# Designing a minibinder for an antitoxin domain protein

The target is the antitoxin Xre/MbcA/ParS-like toxin-binding domain-containing protein from Gammaproteobacteria.

Target sequence: MGTKDNEGVDRRAVAIKAVFTLLDRWGIPEEDRIAFLHISSMDELKTMPLEKLVVFVIIHRYALALLGEERAYLWMTSPNLYFDGKTPAEHCIENQGGAREVEAYLARFV

Starting binder sequence: MSRPLRRLKGIIQPYKWILEAAADKYARRKREAERLIERVIDELFRLVDGLSDDSSEEEIERVEREIRRKARRAKREIRRM

A model of the two together, with the target as the first chain:
Amino acid sequence: MGTKDNEGVDRRAVAIKAVFTLLDRWGIPEEDRIAFLHISSMDELKTMPLEKLVVFVIIHRYALALLGEERAYLWMTSPNLYFDGKTPAEHCIENQGGAREVEAYLARFV
Amino acid sequence: MSRPLRRLKGIIQPYKWILEAAADKYARRKREAERLIERVIDELFRLVDGLSDDSSEEEIERVEREIRRKARRAKREIRRM
Repeated sequence: MGTKDNEGVDRRAVAIKAVFTLLDRWGIPEEDRIAFLHISSMDELKTMPLEKLVVFVIIHRYALALLGEERAYLWMTSPNLYFDGKTPAEHCIENQGGAREVEAYLARFV
Repeated sequence: MSRPLRRLKGIIQPYKWILEAAADKYARRKREAERLIERVIDELFRLVDGLSDDSSEEEIERVEREIRRKARRAKREIRRM
């Protein structure tokens, strides 16, 4: 839904900004971002389901709560046997449902 | 090693980082916390080493619950250091 909330905040614009901040901090190259988000073009950001953007914010919130800021970013880019030796970020790129799987994985530690 | 066993070992990695984060945040005696973390993580890997490719889902789930229990107990101990 593109409707602003009660305070005039565009929730989609906020989510997009938050996700791209995370992509910068995770070190996801610009050429990989379309693949990471599993979209066909950046125009799709205007219409994709909001929950698909929000999942990345949720992943980071769990990682922050569990590990603190520095380790949260390091964890996202560290190989993990749970993902067959891929980093969580690589798992997200390579698998359309990968972000939801990473979220579910972190939830087991909360 | 089978995929279920690899995944179980993959759960131990976050617990190591969780314990280290707790030590950084809470422990006054950080060297003692580091030694505890080393002992606990070694113990967690030994629990997984006790399983085989023939182990049932029930056995794997039981070991996972034990890993969670031991890791959470260690975290509480670190918070008191």

All structures and binding effects described here are predicted by computation, not measured.

## Trial 1

Problem: The starting binder is our first reference, the best design so far. What happens if we change its R to W at position 6 and Y to F at position 15?

Solution: Predicted binding is much weaker. W6 rests against target L81 but gives up the salt bridge to target D84, and binder R3 loses its bridge to D84 too. F15 meets target F109 as the tyrosine does. Lost charge pairing seems the likelier cause, though neither replacement is tested alone.

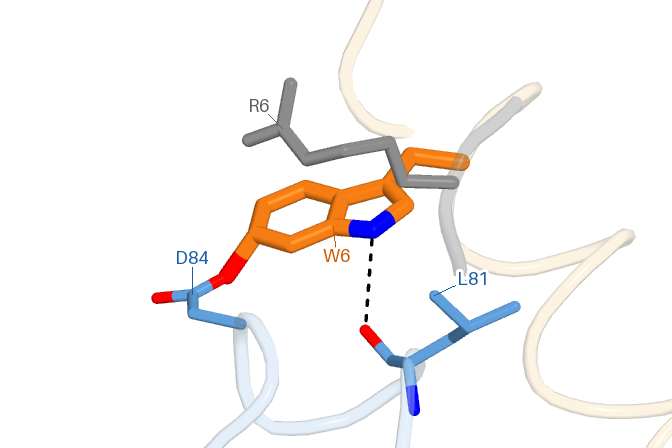
R to W at position 6 beside target L81 and D84, with the old side chain gray, the new one orange and target residues blue. Each close-up shows one of several predicted models, with close polar atoms joined by dashes; the description keeps to bonds found in a majority of the models.

## Trial 2

Problem: How does the binder fare with R to Y at position 3, R to K at positions 6 and 7, and E to D at position 64?

Solution: The modelled interaction is about as strong as before, and the reference stays. Y3 and K6 only graze the target, without the salt bridges to its D84. K7 still lies against target Y82, and D64 still pairs with target R108. The D84 bridges therefore look dispensable here, so their loss may not fully explain trial 1.

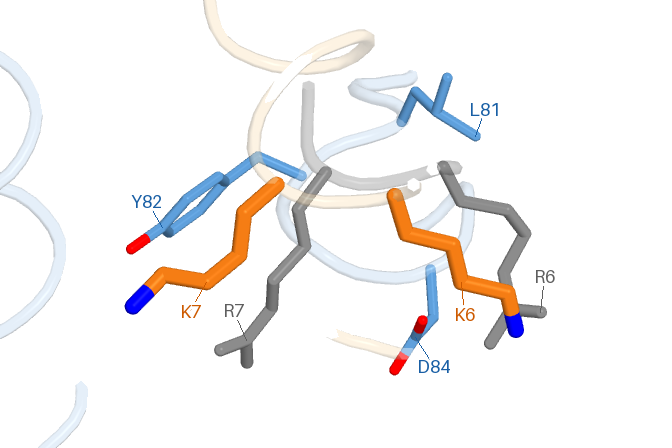
R to K at positions 6 and 7, with target L81, Y82 and D84.

## Trial 3

Problem: What follows from I to Y at position 18 and A to G at position 21, both in the binder's first helix?

Solution: This pair is expected to hurt badly. In the reference, I18 nestles among target L66, L67 and F109, while A21 touches L67. The variant cannot be placed reliably on the target, so its contacts are unknown. Tyrosine may crowd the hydrophobic patch, and glycine may loosen the helix.

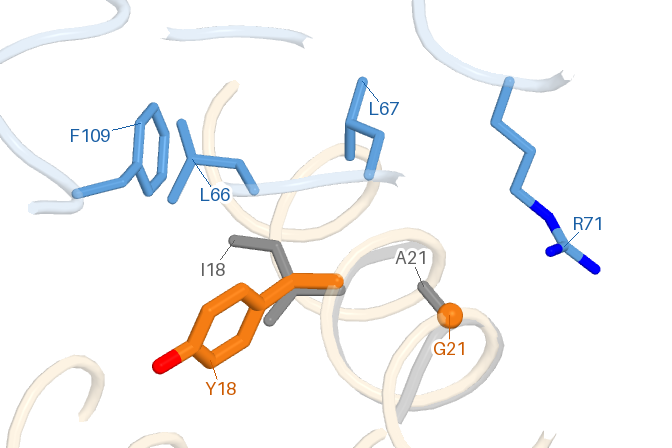
I to Y at position 18 and A to G at position 21, near target L66, L67, R71 and F109.

## Trial 4

Problem: Suppose the binder takes R to Q at position 6 and E to A at position 64. What would you expect?

Solution: The modelled interaction gets far weaker, and no trustworthy bound arrangement emerges. The original residues form salt bridges from different helices, R6 to target D84 and E64 to target R108. Neutral side chains can make neither. Trial 2 retains both charges without a penalty, suggesting that at least one of them matters.

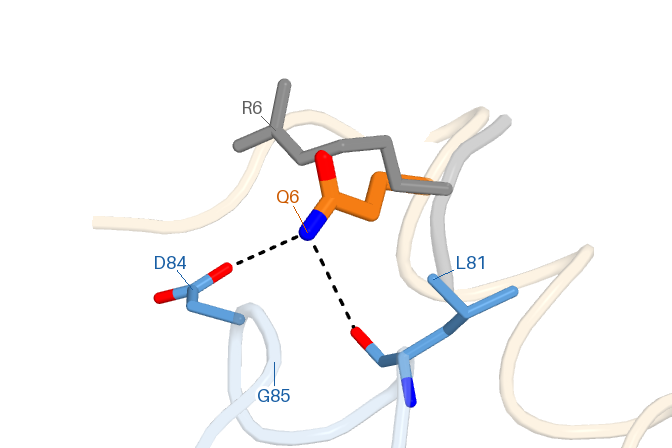
R to Q at position 6, alongside target L81, D84 and G85.

## Trial 5

Problem: What does I to L at position 18 of the binder do on its own?

Solution: Predicted binding is far weaker, and the binder's placement becomes uncertain. Leucine matches isoleucine in size and is similarly hydrophobic, but branches farther from the backbone. We can infer that the patch formed by target L66, L67 and F109 is sensitive to side-chain shape, which also fits the tyrosine result in trial 3.

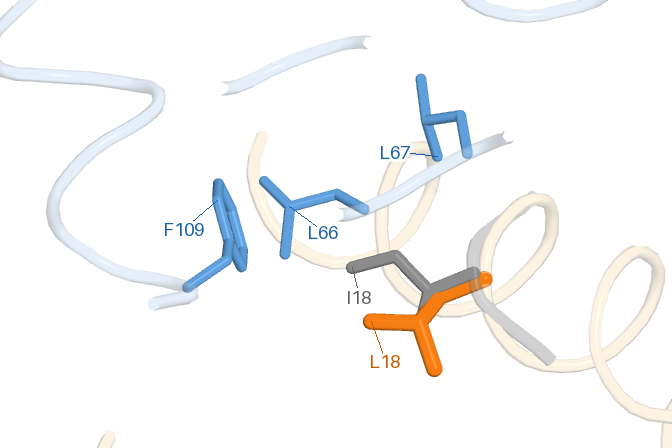
I to L at position 18, with target L66, L67 and F109.

## Trial 6

Problem: Consider R to Y at position 7, Q to A at position 13, A to V at position 21 and E to Q at position 64. How does the binder respond?

Solution: Together these replacements are expected to hurt greatly. In the reference, R7 leans on target Y82, Q13 hydrogen bonds to target N80 and the P79 backbone, A21 touches target L67, and E64 pairs with target R108. The variant has no dependable docked structure. Alanine cannot supply those hydrogen bonds, nor glutamine that salt bridge, but we cannot single out a cause.

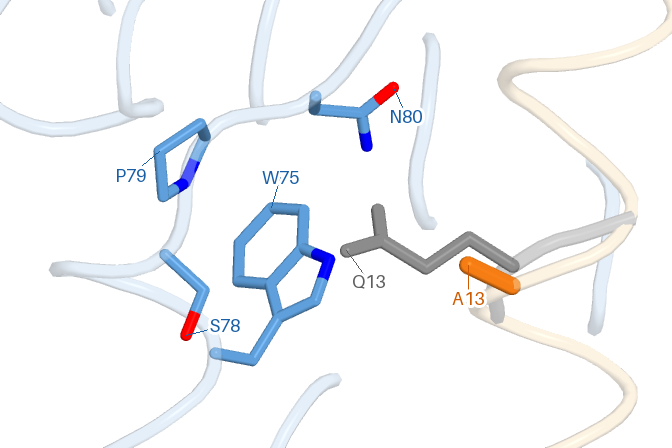
Q to A at position 13, overlaid on the reference pose near target W75, S78, P79 and N80.

## Trial 7

Problem: What is the effect of W to M at position 17 in the binder's first helix?

Solution: The modelled interaction gets much weaker. W17 spreads across target L67, R71, L74, W75 and S78, whereas M17 no longer reaches L74 or S78. Elsewhere, binder R68 loses its hydrogen bond to the backbone of target R108. A slender, flexible chain apparently cannot cover this surface as the broad indole ring does.

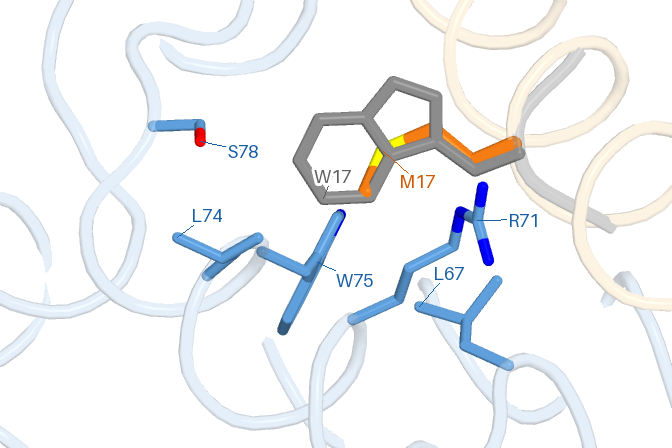
W to M at position 17, among target L67, R71, L74, W75 and S78.

## Trial 8

Problem: Now give the binder E to R at position 20 and A to R at position 23. Which way does the prediction go?

Solution: Predicted binding is stronger, and this variant becomes the reference. The local contacts do not explain why: the salt bridge from E20 to target R71 disappears, R20 hardly reaches that residue, and R23 brings a like charge near it where alanine has no steady contact. Farther away, binder Q13 gains a hydrogen bond to the backbone of target L81, and binder R68 settles against target R108. A small shift in seating may be responsible.

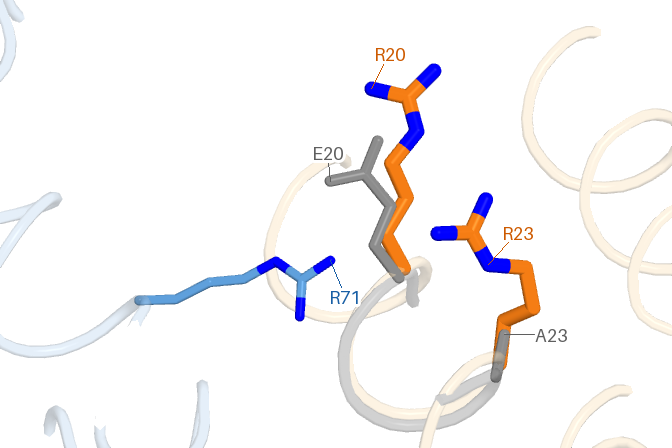
E to R at position 20 and A to R at position 23, beside target R71.

## Trial 9

Problem: Starting from this reference, what comes of P to Y at position 14 and R to E at position 68?

Solution: The result is much weaker predicted binding. Y14 keeps the proline's contacts with target Y105 and F109 and adds L66, L67, W75 and L106. However, binder I18 loses target L66, and binder R3 loses its bridge to target D84. E68 only brushes target R108, giving up the arginine's packing and backbone hydrogen bond despite its complementary charge. Either crowding by the rigid ring or the loss at position 68 could outweigh the added contacts.

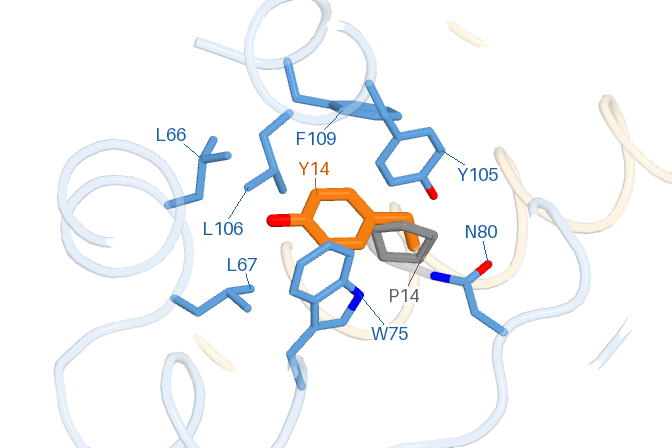
P to Y at position 14, with target L66, L67, W75, Y105, L106 and F109.

## Trial 10

Problem: What if the binder carries I to L at position 11, Q to R at position 13, R to M at position 68 and R to I at position 72?

Solution: This set is expected to hurt severely, and it leaves the bound position unresolved. In the reference, I11 sits against target Y82 and F109, Q13 hydrogen bonds to the backbone of target L81, and R68 and R72 do so to that of target R108. Methionine and isoleucine side chains cannot donate such bonds, although altered fit at positions 11 or 13 could matter as much.

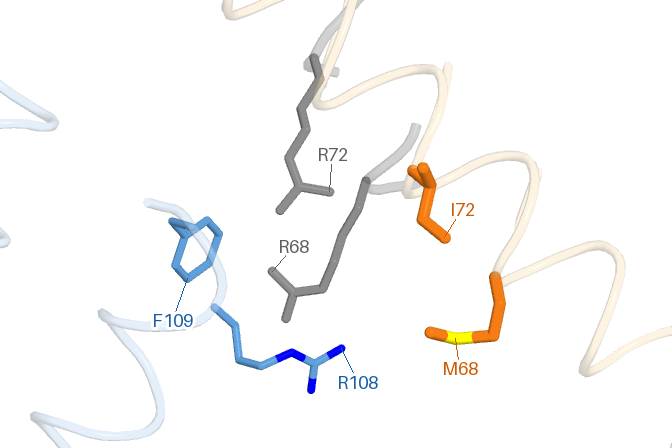
R to M at position 68 and R to I at position 72, overlaid on the reference pose near target R108 and F109.

## Trial 11

Problem: Take Y to W at position 15, E to D at position 64, R to F at position 68 and A to G at position 71. Where does that leave the binder?

Solution: The modelled interaction gets stronger, and all these replacements enter the reference. F68 lies against target R108 and F109, trading a backbone hydrogen bond for aromatic packing and removing a like charge near R108. W15 keeps the contact with target F109, D64 keeps the bridge to R108, and position 71 still has no steady contact. Better aromatic coverage is a plausible explanation, but the credit belongs to the group.

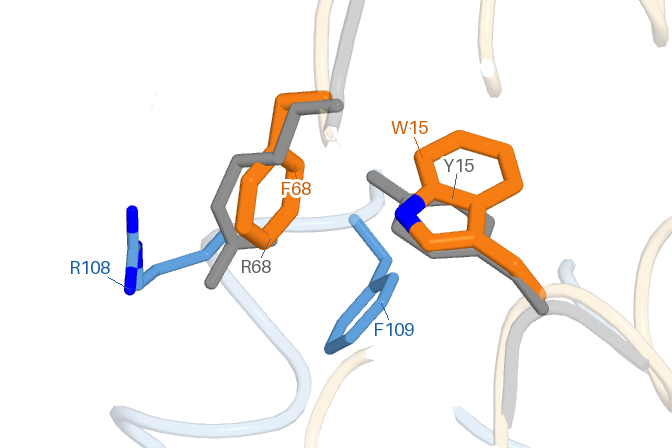
R to F at position 68 and Y to W at position 15, beside target R108 and F109.

## Trial 12

Problem: How do R to Q at position 7 and F to Y at position 68 affect the updated reference?

Solution: Predicted binding is far weaker. Q7 still meets target Y82, and Y68 still meets target R108 and F109, but binder R72 loses its hydrogen bond to the R108 backbone. These contacts explain little of so large a drop. The added hydroxyl or the missing positive charge might contribute.

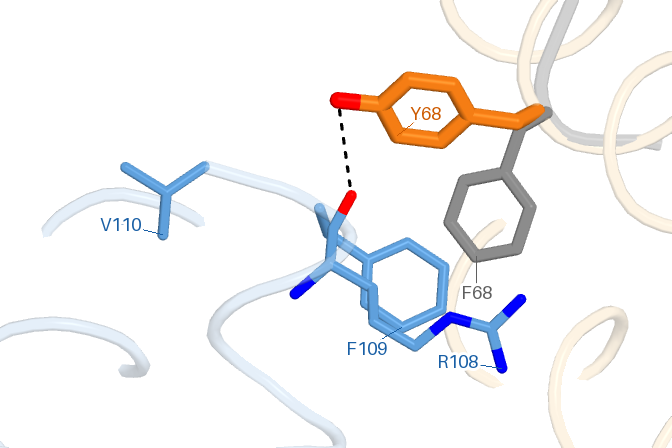
F to Y at position 68, with target R108, F109 and V110.

## Trial 13

Problem: What do you predict for R to H at position 3 and A to L at position 21 of the binder?

Solution: Predicted binding is essentially unchanged, so the reference stands. H3 only skims target D84, as R3 does in this reference. L21 extends the alanine's contact with target L67 to G68, while binder W17 loses target L67 and L74. The gain and the losses may cancel.

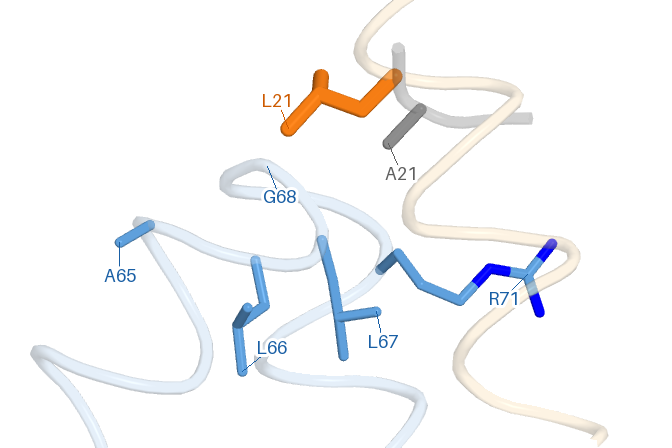
A to L at position 21, near target L66, L67, G68 and R71.

## Trial 14

Problem: What happens when the binder's only replacement is P to M at position 14?

Solution: This replacement is expected to help, and it joins the reference. M14 retains target Y105 and F109 and also reaches L67 and W75. Binder Q13 exchanges a hydrogen bond to the backbone of target P79 for packing against L81. Methionine probably fills hydrophobic space that proline leaves open, and it generally suits a helix better. Its flexibility may also distinguish it from the tyrosine of trial 9, though that variant changes position 68 too.

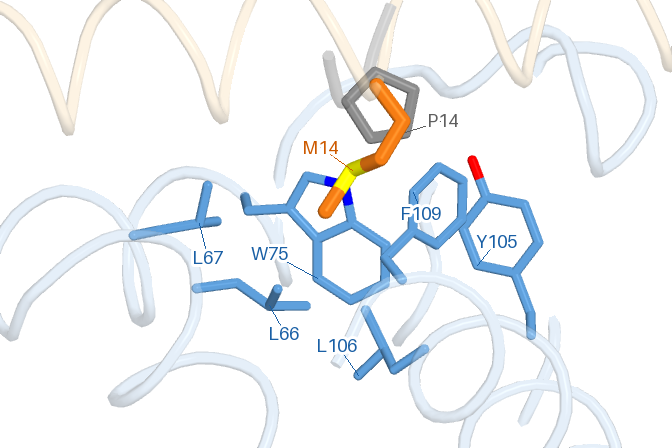
P to M at position 14, among target L66, L67, W75, Y105, L106 and F109.

## Trial 15

Problem: What does R to A at position 23, restoring the binder's starting residue, do?

Solution: The modelled interaction holds about steady, and the reference keeps R23. Alanine removes the like charge near target R71 and makes no lasting contact itself. This hints that position 20 drives the gain in trial 8, although the surrounding design now differs.

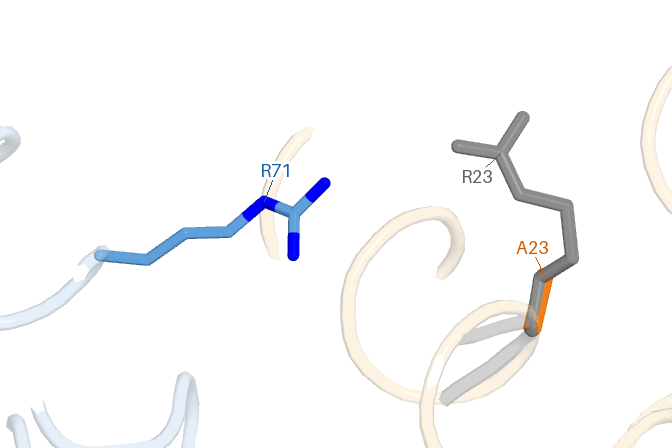
R to A at position 23, beside target R71.

## Trial 16

Problem: And if the binder takes R to L at position 23 with D to N at position 24?

Solution: Little change in binding is expected, and neither replacement is kept. L23 makes no steady contact, and N24 has only a glancing contact with target R71 in place of a salt bridge. Removing a repulsion and an attraction together could balance out, or both could simply be minor.

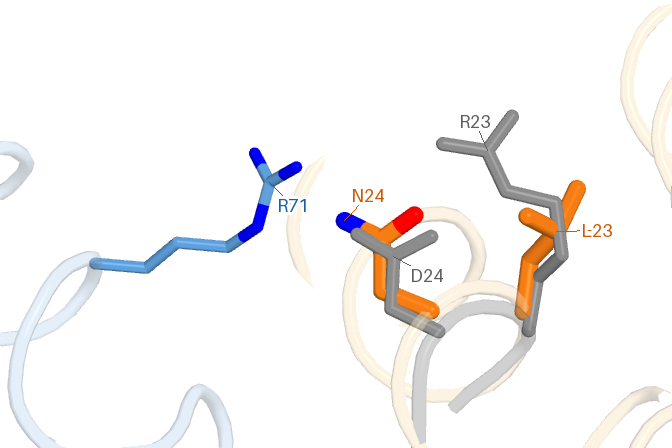
D to N at position 24 and R to L at position 23, with target R71.

## Trial 17

Problem: How does the binder fare with just D to E at position 24?

Solution: Predicted binding stays about the same, as does our choice of reference. The longer side chain keeps its negative charge but scarcely touches target R71, and the salt bridge is lost. Taken with trial 16, this suggests that the bridge contributes little.

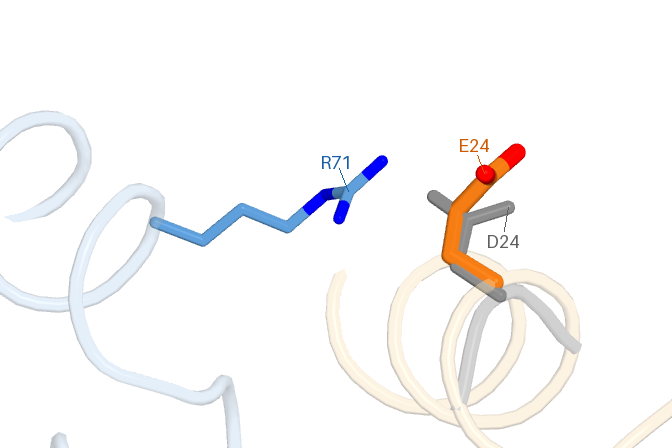
D to E at position 24, near target R71.

## Trial 18

Problem: What results from R to V at position 3 and A to E at position 21 in the binder?

Solution: The pair is expected neither to help nor to hurt appreciably, and is not carried forward. V3 gives up the bridge to target D84 and just grazes target Y82 and R108. E21 keeps the contact with target L67 and adds a bridge to R71. Binder R7 gains a hydrogen bond to the target backbone at Y82, and Q13 at P79 and L81. Competition from water may limit what these polar contacts are worth.

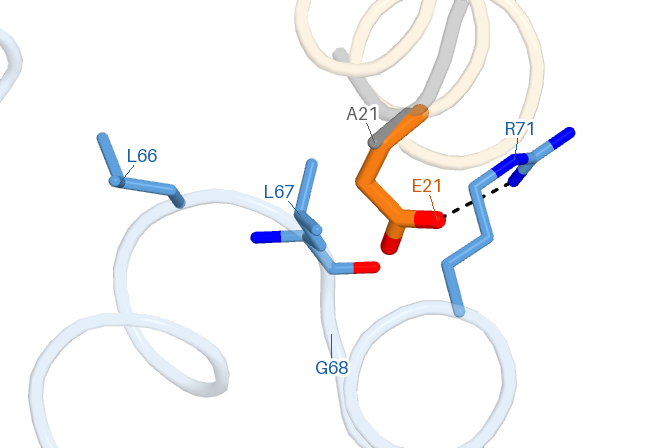
A to E at position 21, with target L66, L67, G68 and R71.

## The best design and what the target favors

The best design overall is the reference from trial 14: MSRPLRRLKGIIQMWKWILRAARDKYARRKREAERLIERVIDELFRLVDGLSDDSSEEEIERVDREIFRKGRRAKREIRRM

Its predicted binding is much stronger than the starting binder's. It carries R20 and R23 from trial 8, W15, D64, F68 and G71 from trial 11, and M14 from trial 14.

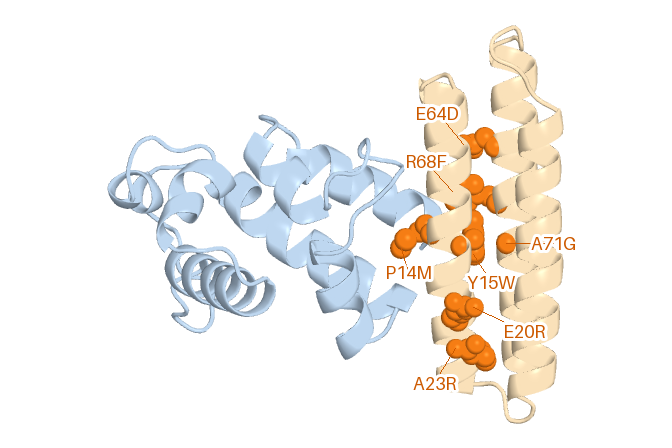
The whole final complex, with the target pale blue, the binder pale orange and side chains that differ from the start as orange spheres.

The predictions favor a closely fitted hydrophobic face on the binder's first helix, covering target L66, L67, W75, Y105 and F109. The clearest evidence supports a flexible methionine at position 14, a broad tryptophan at 17 and a beta-branched isoleucine at 18. Binder I11 and aromatic residues at 15 and 68 complete the packing around target F109, though their separate contributions are untested.

Around this core, the favored designs keep an acid at binder position 64 for target R108, R72 for the nearby target backbone, and Q13 with positive residues at 6 and 7 for the target loop from P79 to D84. These preferences come from combined replacements and are less certain. Binder positions 3, 23 and 24 tolerate variety, and 21 accepts leucine or glutamate. Salt bridges to target R71 seem to offer little, and the best design has arginine at position 20 in place of one.

The predictions argue most directly against methionine at binder position 17 and leucine at 18. More tentatively, they disfavor neutralizing positions 6, 7 or 64, and placing tyrosine at 14, 18 or 68.